User: How can a small helical binder cover a site that mixes oily side chains with charged ones, when burying a charge without a partner is costly? The target is endoribonuclease YbeY from Pseudomonadota, and the binder has 76 residues.

Target: MEPPSRHAGTDIIIEDARWRASVPGTERAIRRALVAVARQGGPDFTQSPAPSILLATDRIVKRLNARFRDKNKPTNVLTFEPLSPMHGGDIVLGYETVRREAAAARRSLRAHLSHLVVHGALHLAGYDHHHPGEAREMEGIETRTLRSLGFGDPWRQGNWQQAGSVRI

Starting binder: MESERERERKAREIRELRALLRFLARQLGGGLEMAKAALELLPEIRASAERRGDDEFIPEVDALVEAFVERVEELQ

Modelled complex:
């Protein structure tokens, strides 16, 4: 019997070599982020499959955005809703924008990548569609998750740079 | 002959097209708007593959086009 495996229905595609060069162990970092957010999100969250991730370029993000138009998504970060209970949705990230945002925020690329994956996974699990108490819960989950991954509170000390230099 | 930089750029573009196709295949179970958007993008992917001479990739694109056409018919 094949239990519905997040691994079998979840795919991480790294389209651009710069991701691996800039974040050693990129796939492992993403999987750790997905596992961590599932642990912090509780039983309802863990019953949904993890999203699939496409680590690409701004060129790919632009092509997909032009065809699928989602006015409510962050610039250069696209999410695609789950298609069924056995489908976790998709997150698409562009290397150039994520790197620029990480630098501007004084975060390591690993930390910023992990944050975007956690945020996208929570969004795809439906947290954006609930009342304000749900929004506070989402922020709490994000903070606990990032802390559990060793990234610290980005607003307190800029620990993103130190956490990003810790090999995972 | 092509420079090493140009050869690397072409290889990157081919990987990009294959990543897009793999992504679109994951969307096959989606709704009507998803299928229509995929059918708008797939001809661009096909044309780019033709220009680069990637003959092995073209049948994969055509198979996915047929799958999305069938999907649209199912949803209408």
């Amino acid at each position: 019997m094949e239990p519905p495996s997040r691994h079998a229905g979840t795919d991480i595609i790294i389209e651009d070599a710069r991701w691996r060069a800039s974040v050693p162990g990129t796939e492992r970092a993403i999987r750790r982020a997905l596992v961590a957010v599932a642990r912090q999100g509780g039983p309802d969250f863990t019953q949904s499959p993890a999203p699939s991730i496409l680590l690409a370029t701004d060129r790919i993000v632009k092509r997909l955005n032009a065809r699928f138009r989602d006015k409510n998504k962050p610039t250069n970060v696209l999410t695609f809703e789950p298609l069924s209970p056995m489908h976790g949705g998709d997150i698409v990230l562009g290397y150039e924008t994520v790197r620029r945002e990480a630098a501007a925020a004084r975060r390591s690329l690993r930390a910023h990548l992990s944050h975007l994956v956690v945020h996208g996974a929570l969004h795809l699990a439906g947290y954006d569609h609930h009342h304000p108490g749900e929004a506070r819960e989402m922020e709490g989950i994000e903070t606990r998750t990032l802390r559990s991954l060793g990234f610290g509170d980005p607003w307190r000390q800029g620990n993103w740079q130190q956490a990003g230099s810790v090999r995972i | 002959m092509e420079s090493e930089r140009e050869r690397e750029r072409k290889a990157r573009e081919i990987r990009e097209l294959r990543a897009l196709l793999r992504f679109l295949a994951r969307q096959l179970g989606g709704g009507l708007e998803m299928a229509k958007a995929a059918l708008e993008l797939l001809p661009e992917i096909r044309a780019s593959a033709e220009r680069r001479g990637d003959d092995e990739f073209i049948p994969e694109v055509d198979a996915l086009v047929e799958a999305f056409v069938e999907r649209v018919e199912e949803l209408q």

Expert: It has to match both shape and chemistry, replacing the interactions that polar groups lose when water leaves. All structures and binding effects discussed here are computed predictions, not laboratory measurements.

User: Binder Met34, in helix 2, rests against target Phe68 and Phe80. Is binding preserved, improved or reduced following M34E?

Expert: Reduced, the prediction says. Glu34 only grazes target Phe68. A carboxylate probably suits this aromatic patch less well than a flexible, nonpolar methionine.

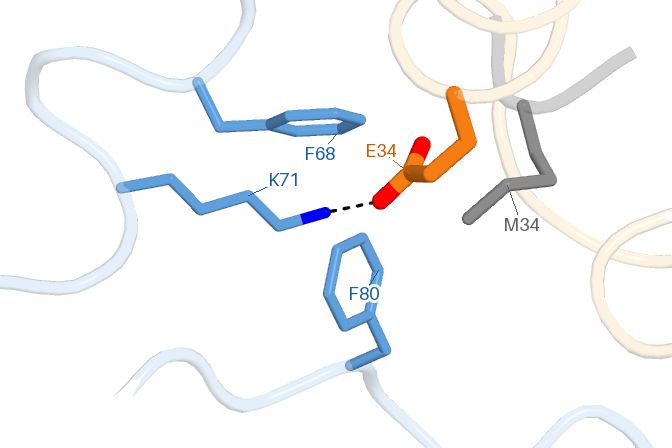
M34E near target Phe68, Lys71 and Phe80, with the old side chain gray, the new one orange and target residues blue. Dashes in these pictures mark polar contacts in a single prediction; the discussion ignores those that don't recur across predictions.

User: Binder Ser48, also in helix 2, has no stable target contact. How would you rate S48F?

Expert: Harmful to predicted binding, most likely. No reliable placement of the binder emerges, and the contacts do not explain why.

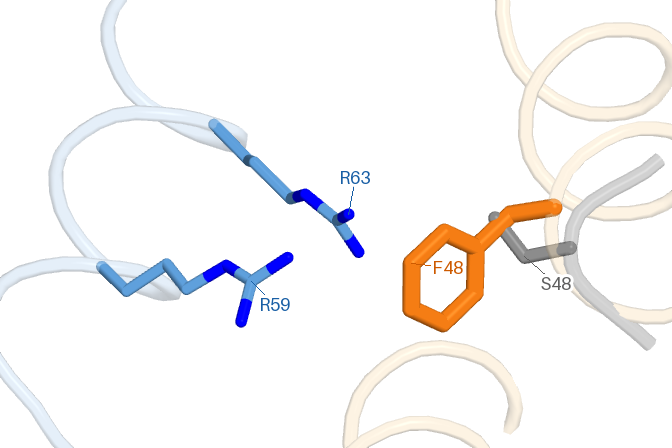
S48F laid onto the earlier design's pose, near target Arg59 and Arg63.

User: Binder Arg26, in helix 1, forms a salt bridge with target Asp90 and hydrogen bonds to Ser52, His87 and the Gly9 backbone. Would R26S bind more weakly than the running best, or more strongly?

Expert: More weakly, by prediction, with an uncertain bound arrangement. Serine is uncharged and probably too short to span those partners.

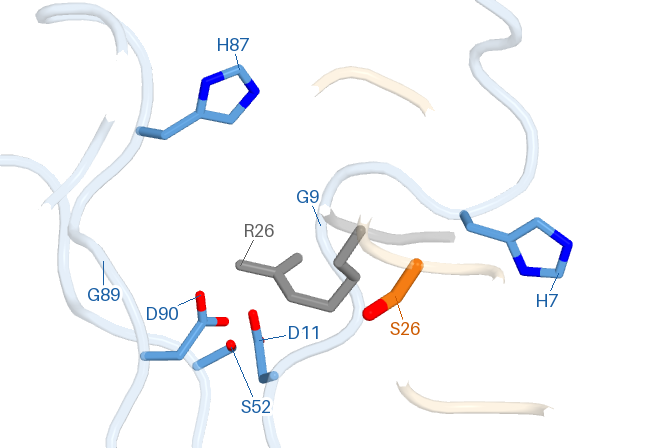
R26S near target Gly9, Ser52, His87 and Asp90.

User: If R26H were made in that same polar network, would you call the result stronger or weaker?

Expert: Weaker, as modelled, again without a dependable pose. Histidine can form hydrogen bonds, but likely lacks the reach and steady positive charge needed here.

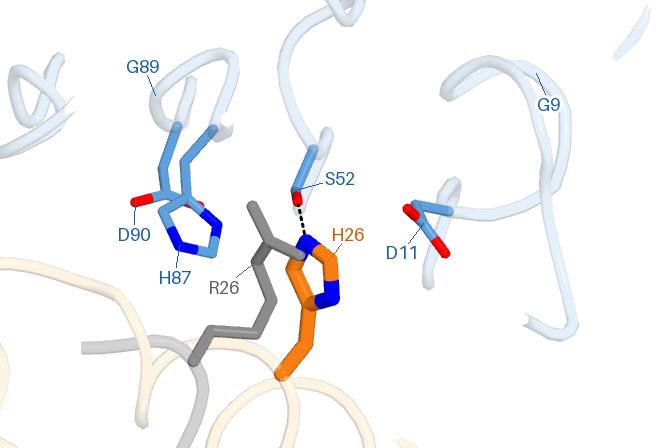
R26H near target Gly9, Ser52, His87 and Asp90.

User: Binder Arg22, in helix 1, lies against target Ile13. Is the R22W variant a stronger binder?

Expert: Yes, it is predicted to be far stronger, and it replaces the start as the running best. Trp22 covers target Ile13, Ser52 and Leu54, whose largely nonpolar strand surface plausibly favors a broad ring. Binder Arg15 gains contact with target Glu15, and binder Ala19 with target Leu54, although binder Phe23 loses some packing.

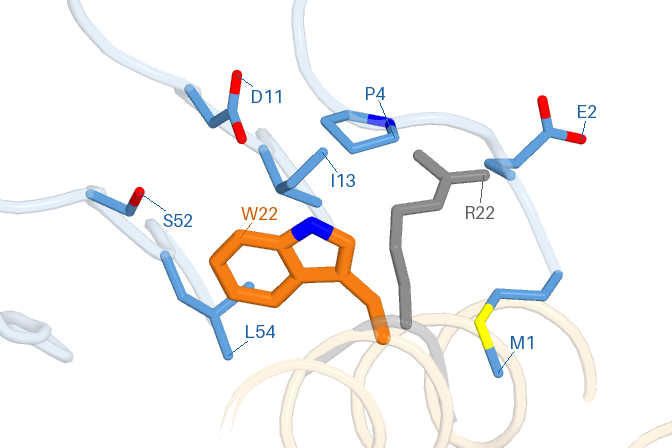
R22W near target Ile13, Ser52 and Leu54.

User: Binder Gly29, in a loop, brushes target Leu83, and binder Ala38, in helix 2, brushes target Phe68. Does G29L+A38Y preserve, improve or reduce binding?

Expert: It greatly reduces predicted binding, and the binder cannot be placed with confidence. Larger side chains may crowd the interface, or the loop may need glycine's flexibility, but neither change can be blamed alone.

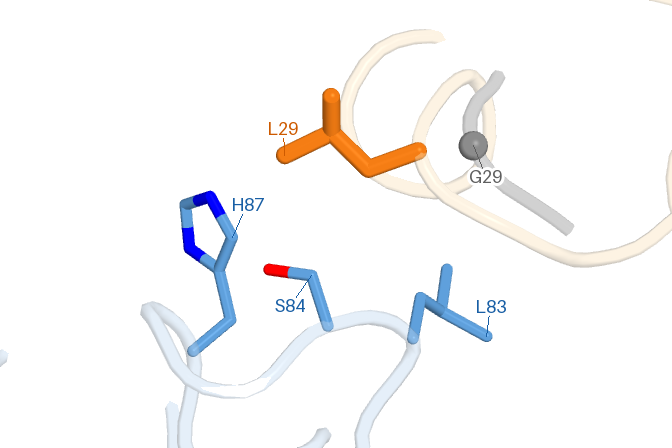
G29L near target Leu83, Ser84 and His87.

User: The binder's own Leu64, in helix 3, makes no lasting target contact. Rate L64F as a change to binding.

Expert: Neutral, most likely, going by the prediction. The phenylalanine finds no steady partner either, which may be why. The running best keeps leucine.

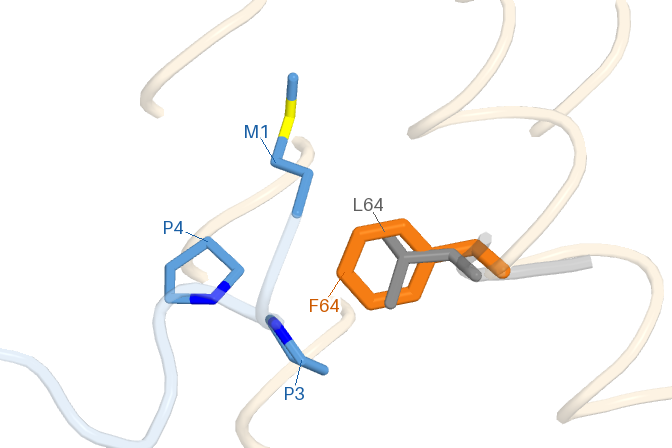
Binder L64F near target Met1, Pro3 and Pro4.

User: Binder Phe23, in helix 1, sits among target Leu64, Phe68 and Phe80. Would F23E be weaker or stronger than the running best?

Expert: Far weaker is the expectation, and no trustworthy pose emerges. Putting a charge into that oily patch, near the target's acidic Asp90, is probably costly.

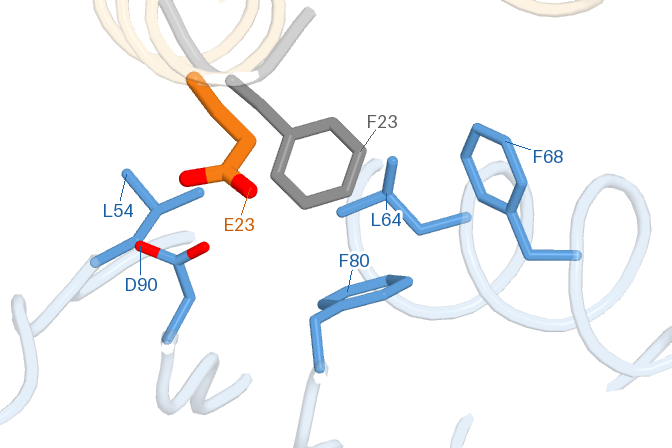
F23E near target Leu64, Phe68, Phe80 and Asp90.

User: Binder Trp22 covers target Ile13, Ser52 and Leu54. With W22V, would you call the binder stronger or weaker?

Expert: Weaker, as computed. Val22 reaches only target Ile13, and binder Arg15 and Ala19 lose packing too. Valine seems too small to replace the ring.

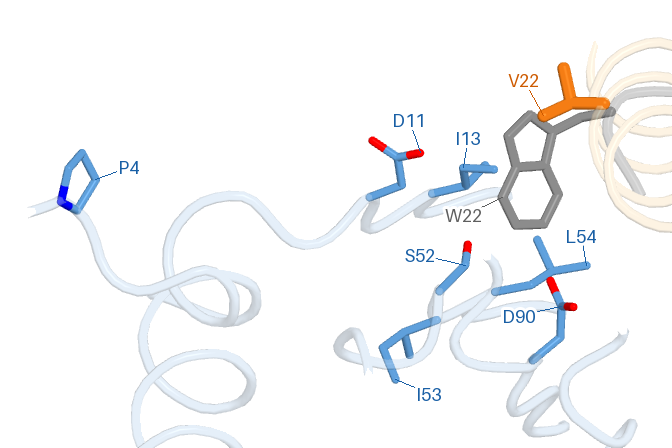
W22V near target Ile13, Ser52 and Leu54.

User: Binder Arg26 now bonds to target Ser52, His87, Gly89 and Asp90, while binder Gly29 skims target Leu83. Does R26L+G29Q bind less or more avidly than the running best?

Expert: Much less avidly, in the prediction. Leu26 hardly meets the target, Gln29 has no steady partner, and binder Trp22 slips off target Ser52 and Leu54. Losing arginine's network is a plausible cause, though Gln29 may contribute.

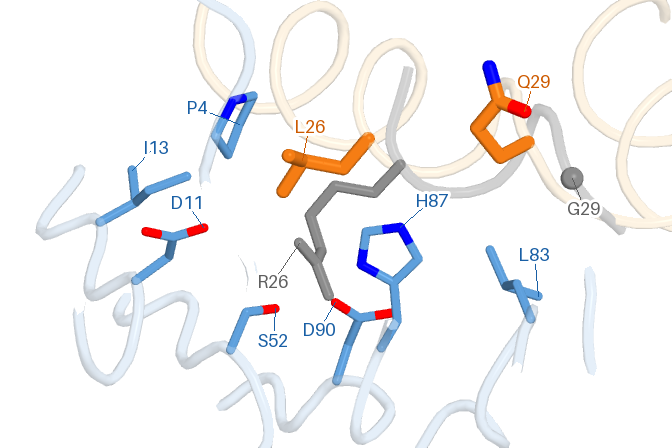
R26L+G29Q near target Ser52, Leu83, His87 and Asp90.

User: In helix 1, binder Arg18 has no steady target contact, while Trp22 lies across the target's strands. Is R18K+W22R a stronger binder?

Expert: No, it is modelled as far weaker. Lys18 stays unengaged, Arg22 forms a salt bridge with target Asp11, and the pose shifts, parting binder Phe23 from target Phe68. The new charge pair apparently cannot repay the lost packing, consistent with the earlier comparison of arginine and tryptophan.

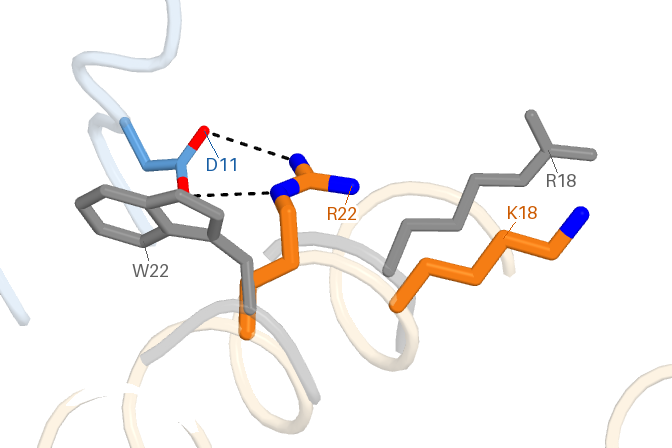
R18K+W22R near target Asp11, with the old binder laid onto the new pose.

User: Binder Phe23 touches target Leu64, Phe68 and Phe80, and binder Gln27, a helical turn along, hydrogen bonds to target Asp90. Is binding preserved, improved or reduced following F23L+Q27R?

Expert: Improved, by prediction, and both changes join R22W in the running best. Leu23 fits against target Leu64, Phe80 and Asp90. Arg27 forms a salt bridge with target Asp90, bonds to the Glu81 backbone and lies along Phe80 and Leu83. Binder Trp22 loses contact with target Leu54. Arginine's length and charge may help while leucine keeps the patch nonpolar, but their shares cannot be separated.

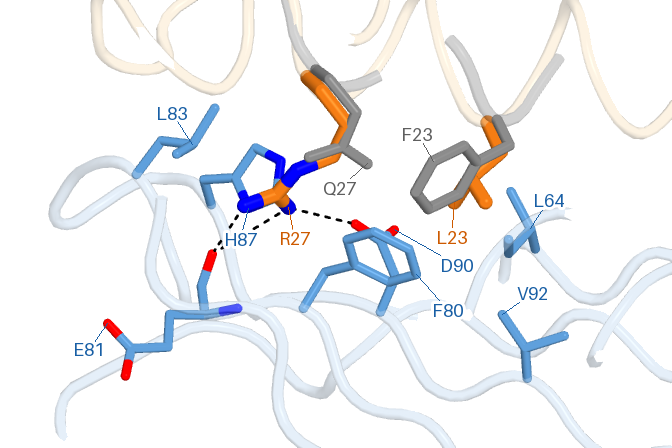
F23L+Q27R near target Leu64, Phe80, Glu81, Leu83 and Asp90.

User: Binder Arg15, in helix 1, bonds to the backbone of target Glu15, and binder Trp22 rests on target Ile13 and Ser52. How would you rate R15Q+W22I?

Expert: Very harmful to computed binding, most likely. Gln15 touches target Glu15 without that hydrogen bond, and Ile22 keeps only target Ile13. The reduced coverage resembles valine's, though either change could matter.

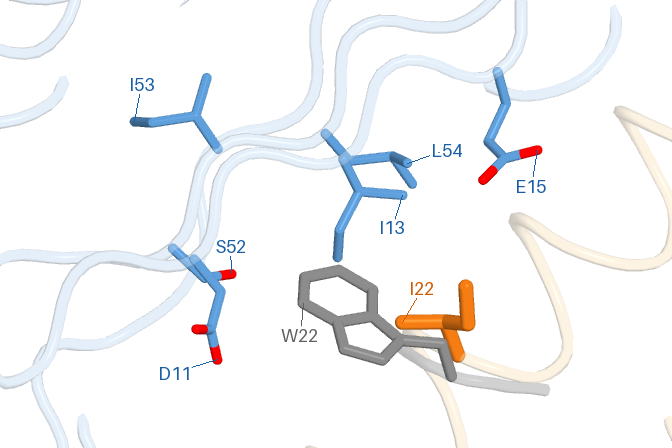
W22I near target Ile13, Ser52 and Leu54.

User: Binder Leu17, in helix 1, has no persistent target contact. Would L17N bind more weakly or more strongly than the running best?

Expert: More strongly, the prediction suggests, so it is carried forward. Asn17 makes no steady target contact either, leaving the gain unexplained.

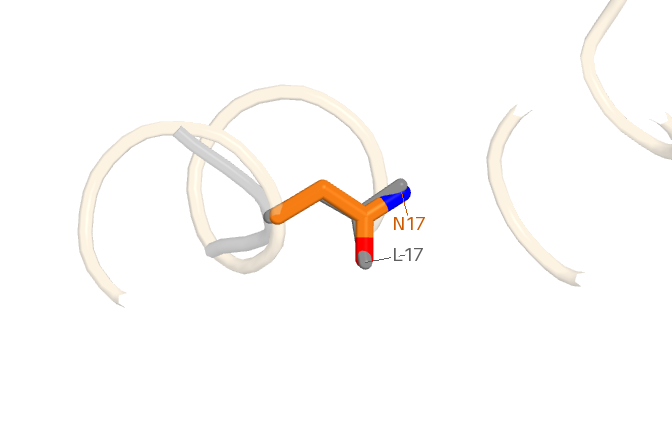
L17N, with no target residue close enough to draw.

User: Binder Arg27 engages target Phe80, Glu81, Leu83 and Asp90. If R27H were made, would the result be stronger or weaker?

Expert: Weaker, as predicted. His27 still touches target Phe80 and hydrogen bonds to Asp90, but loses the salt bridge, the Glu81 backbone bond and the Leu83 contact. Both reach and charge appear useful here.

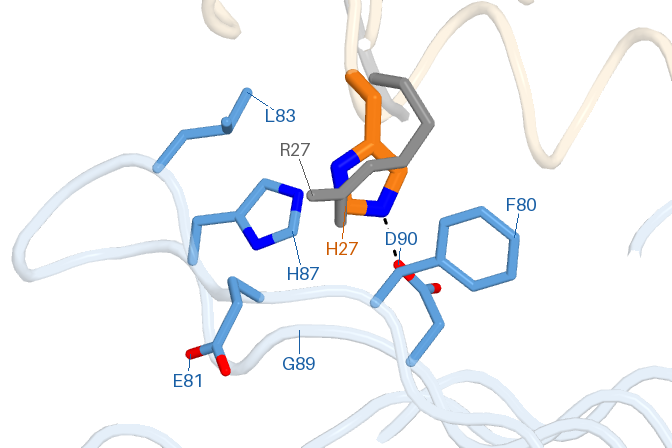
R27H near target Phe80, Glu81, Leu83 and Asp90.

User: In helix 1, binder Ala19 meets target Glu15 and Leu54, and binder Leu23 meets target Leu64, Phe80 and Asp90. Does A19M+L23H bind less or more avidly?

Expert: Far less avidly, as modelled. Met19 additionally reaches target Ala56 and Ile60, and His23 keeps leucine's neighbors, but binder Trp22 and Arg26 lose packing against target Ser52. Methionine may nudge the helix, or histidine may be too polar for the patch. Extra contacts need not mean a better fit.

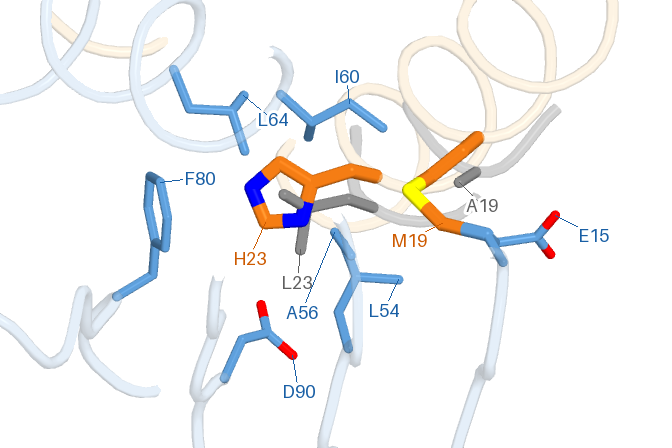
A19M+L23H near target Leu54, Ala56, Ile60, Leu64, Phe80 and Asp90.

User: Binder Glu16, in helix 1, pairs with target Arg59 and touches Ile60, close to the like-charged Glu15. Binder Arg26 now bridges target Asp11 and Asp90 alongside its hydrogen bonds. Is E16N+R26H a stronger binder?

Expert: No, it is expected to be far weaker. Asn16 retains only target Ile60, and His26 only a hydrogen bond to target Asp90. Lost salt bridges at either position could account for it.

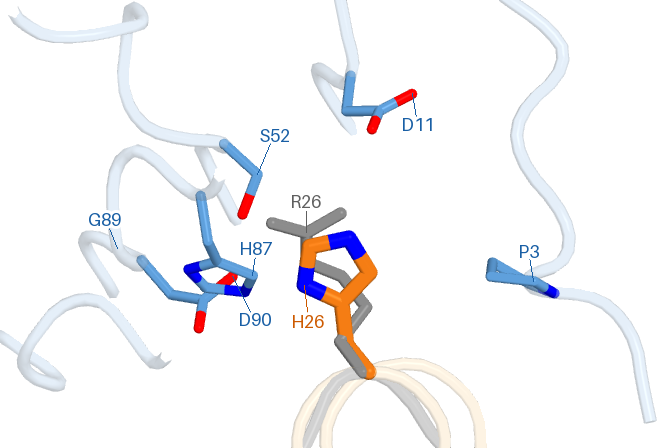
R26H near target Asp11, Ser52, His87 and Asp90.

User: Binder Arg26 links target Asp11, Ser52, His87, Gly89 and Asp90. Is binding preserved, improved or reduced following R26V?

Expert: Sharply reduced, in the prediction. Val26 merely grazes target Leu83, His87 and Asp90. A short hydrocarbon side chain supplies neither charge nor hydrogen bonds, which probably explains the loss.

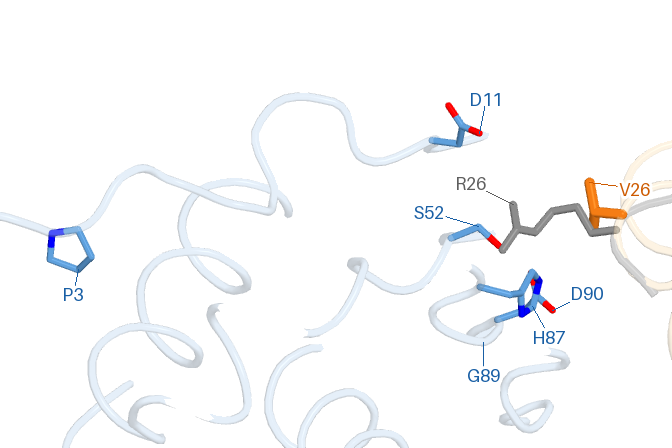
R26V near target Asp11, Ser52, His87, Gly89 and Asp90.

User: Which design is best overall?

Expert: The one carrying L17N+R22W+F23L+Q27R. It is predicted to bind far better than the start, with a confidently modelled interface.

Its sequence: MESERERERKAREIRENRALLWLLARRLGGGLEMAKAALELLPEIRASAERRGDDEFIPEVDALVEAFVERVEELQ

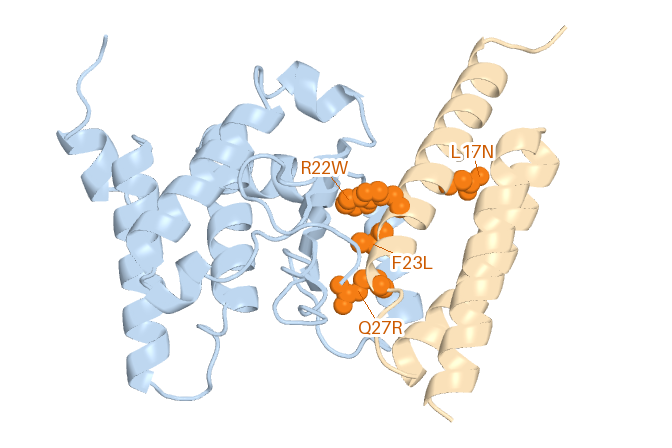
The whole final complex, with the target pale blue, the binder pale orange and side chains that differ from the start as orange spheres.

User: What does this target want from a binder?

Expert: The predictions favor an interface carried mainly by helix 1. It places a broad aromatic ring at binder position 22 over target Ile13 and Ser52, a nonpolar side chain at 23 against target Leu64 and Phe80, and long, positive arginines at 26 and 27 around target Asp90 and nearby backbone groups. From helix 2, binder Met34 covers target Phe68 and Phe80. Binder Glu16 and Glu44 pair with target arginines, though no design isolates their value, and binder Asn17 is favored for reasons the contacts do not reveal.

The predictions disfavor acidic side chains at binder positions 23 and 34, small branched residues or arginine at 22, shorter replacements for arginine at 26 or 27, and phenylalanine at 48. They also weigh against adding bulk at 29 and 38 together, or combining methionine at 19 with histidine at 23.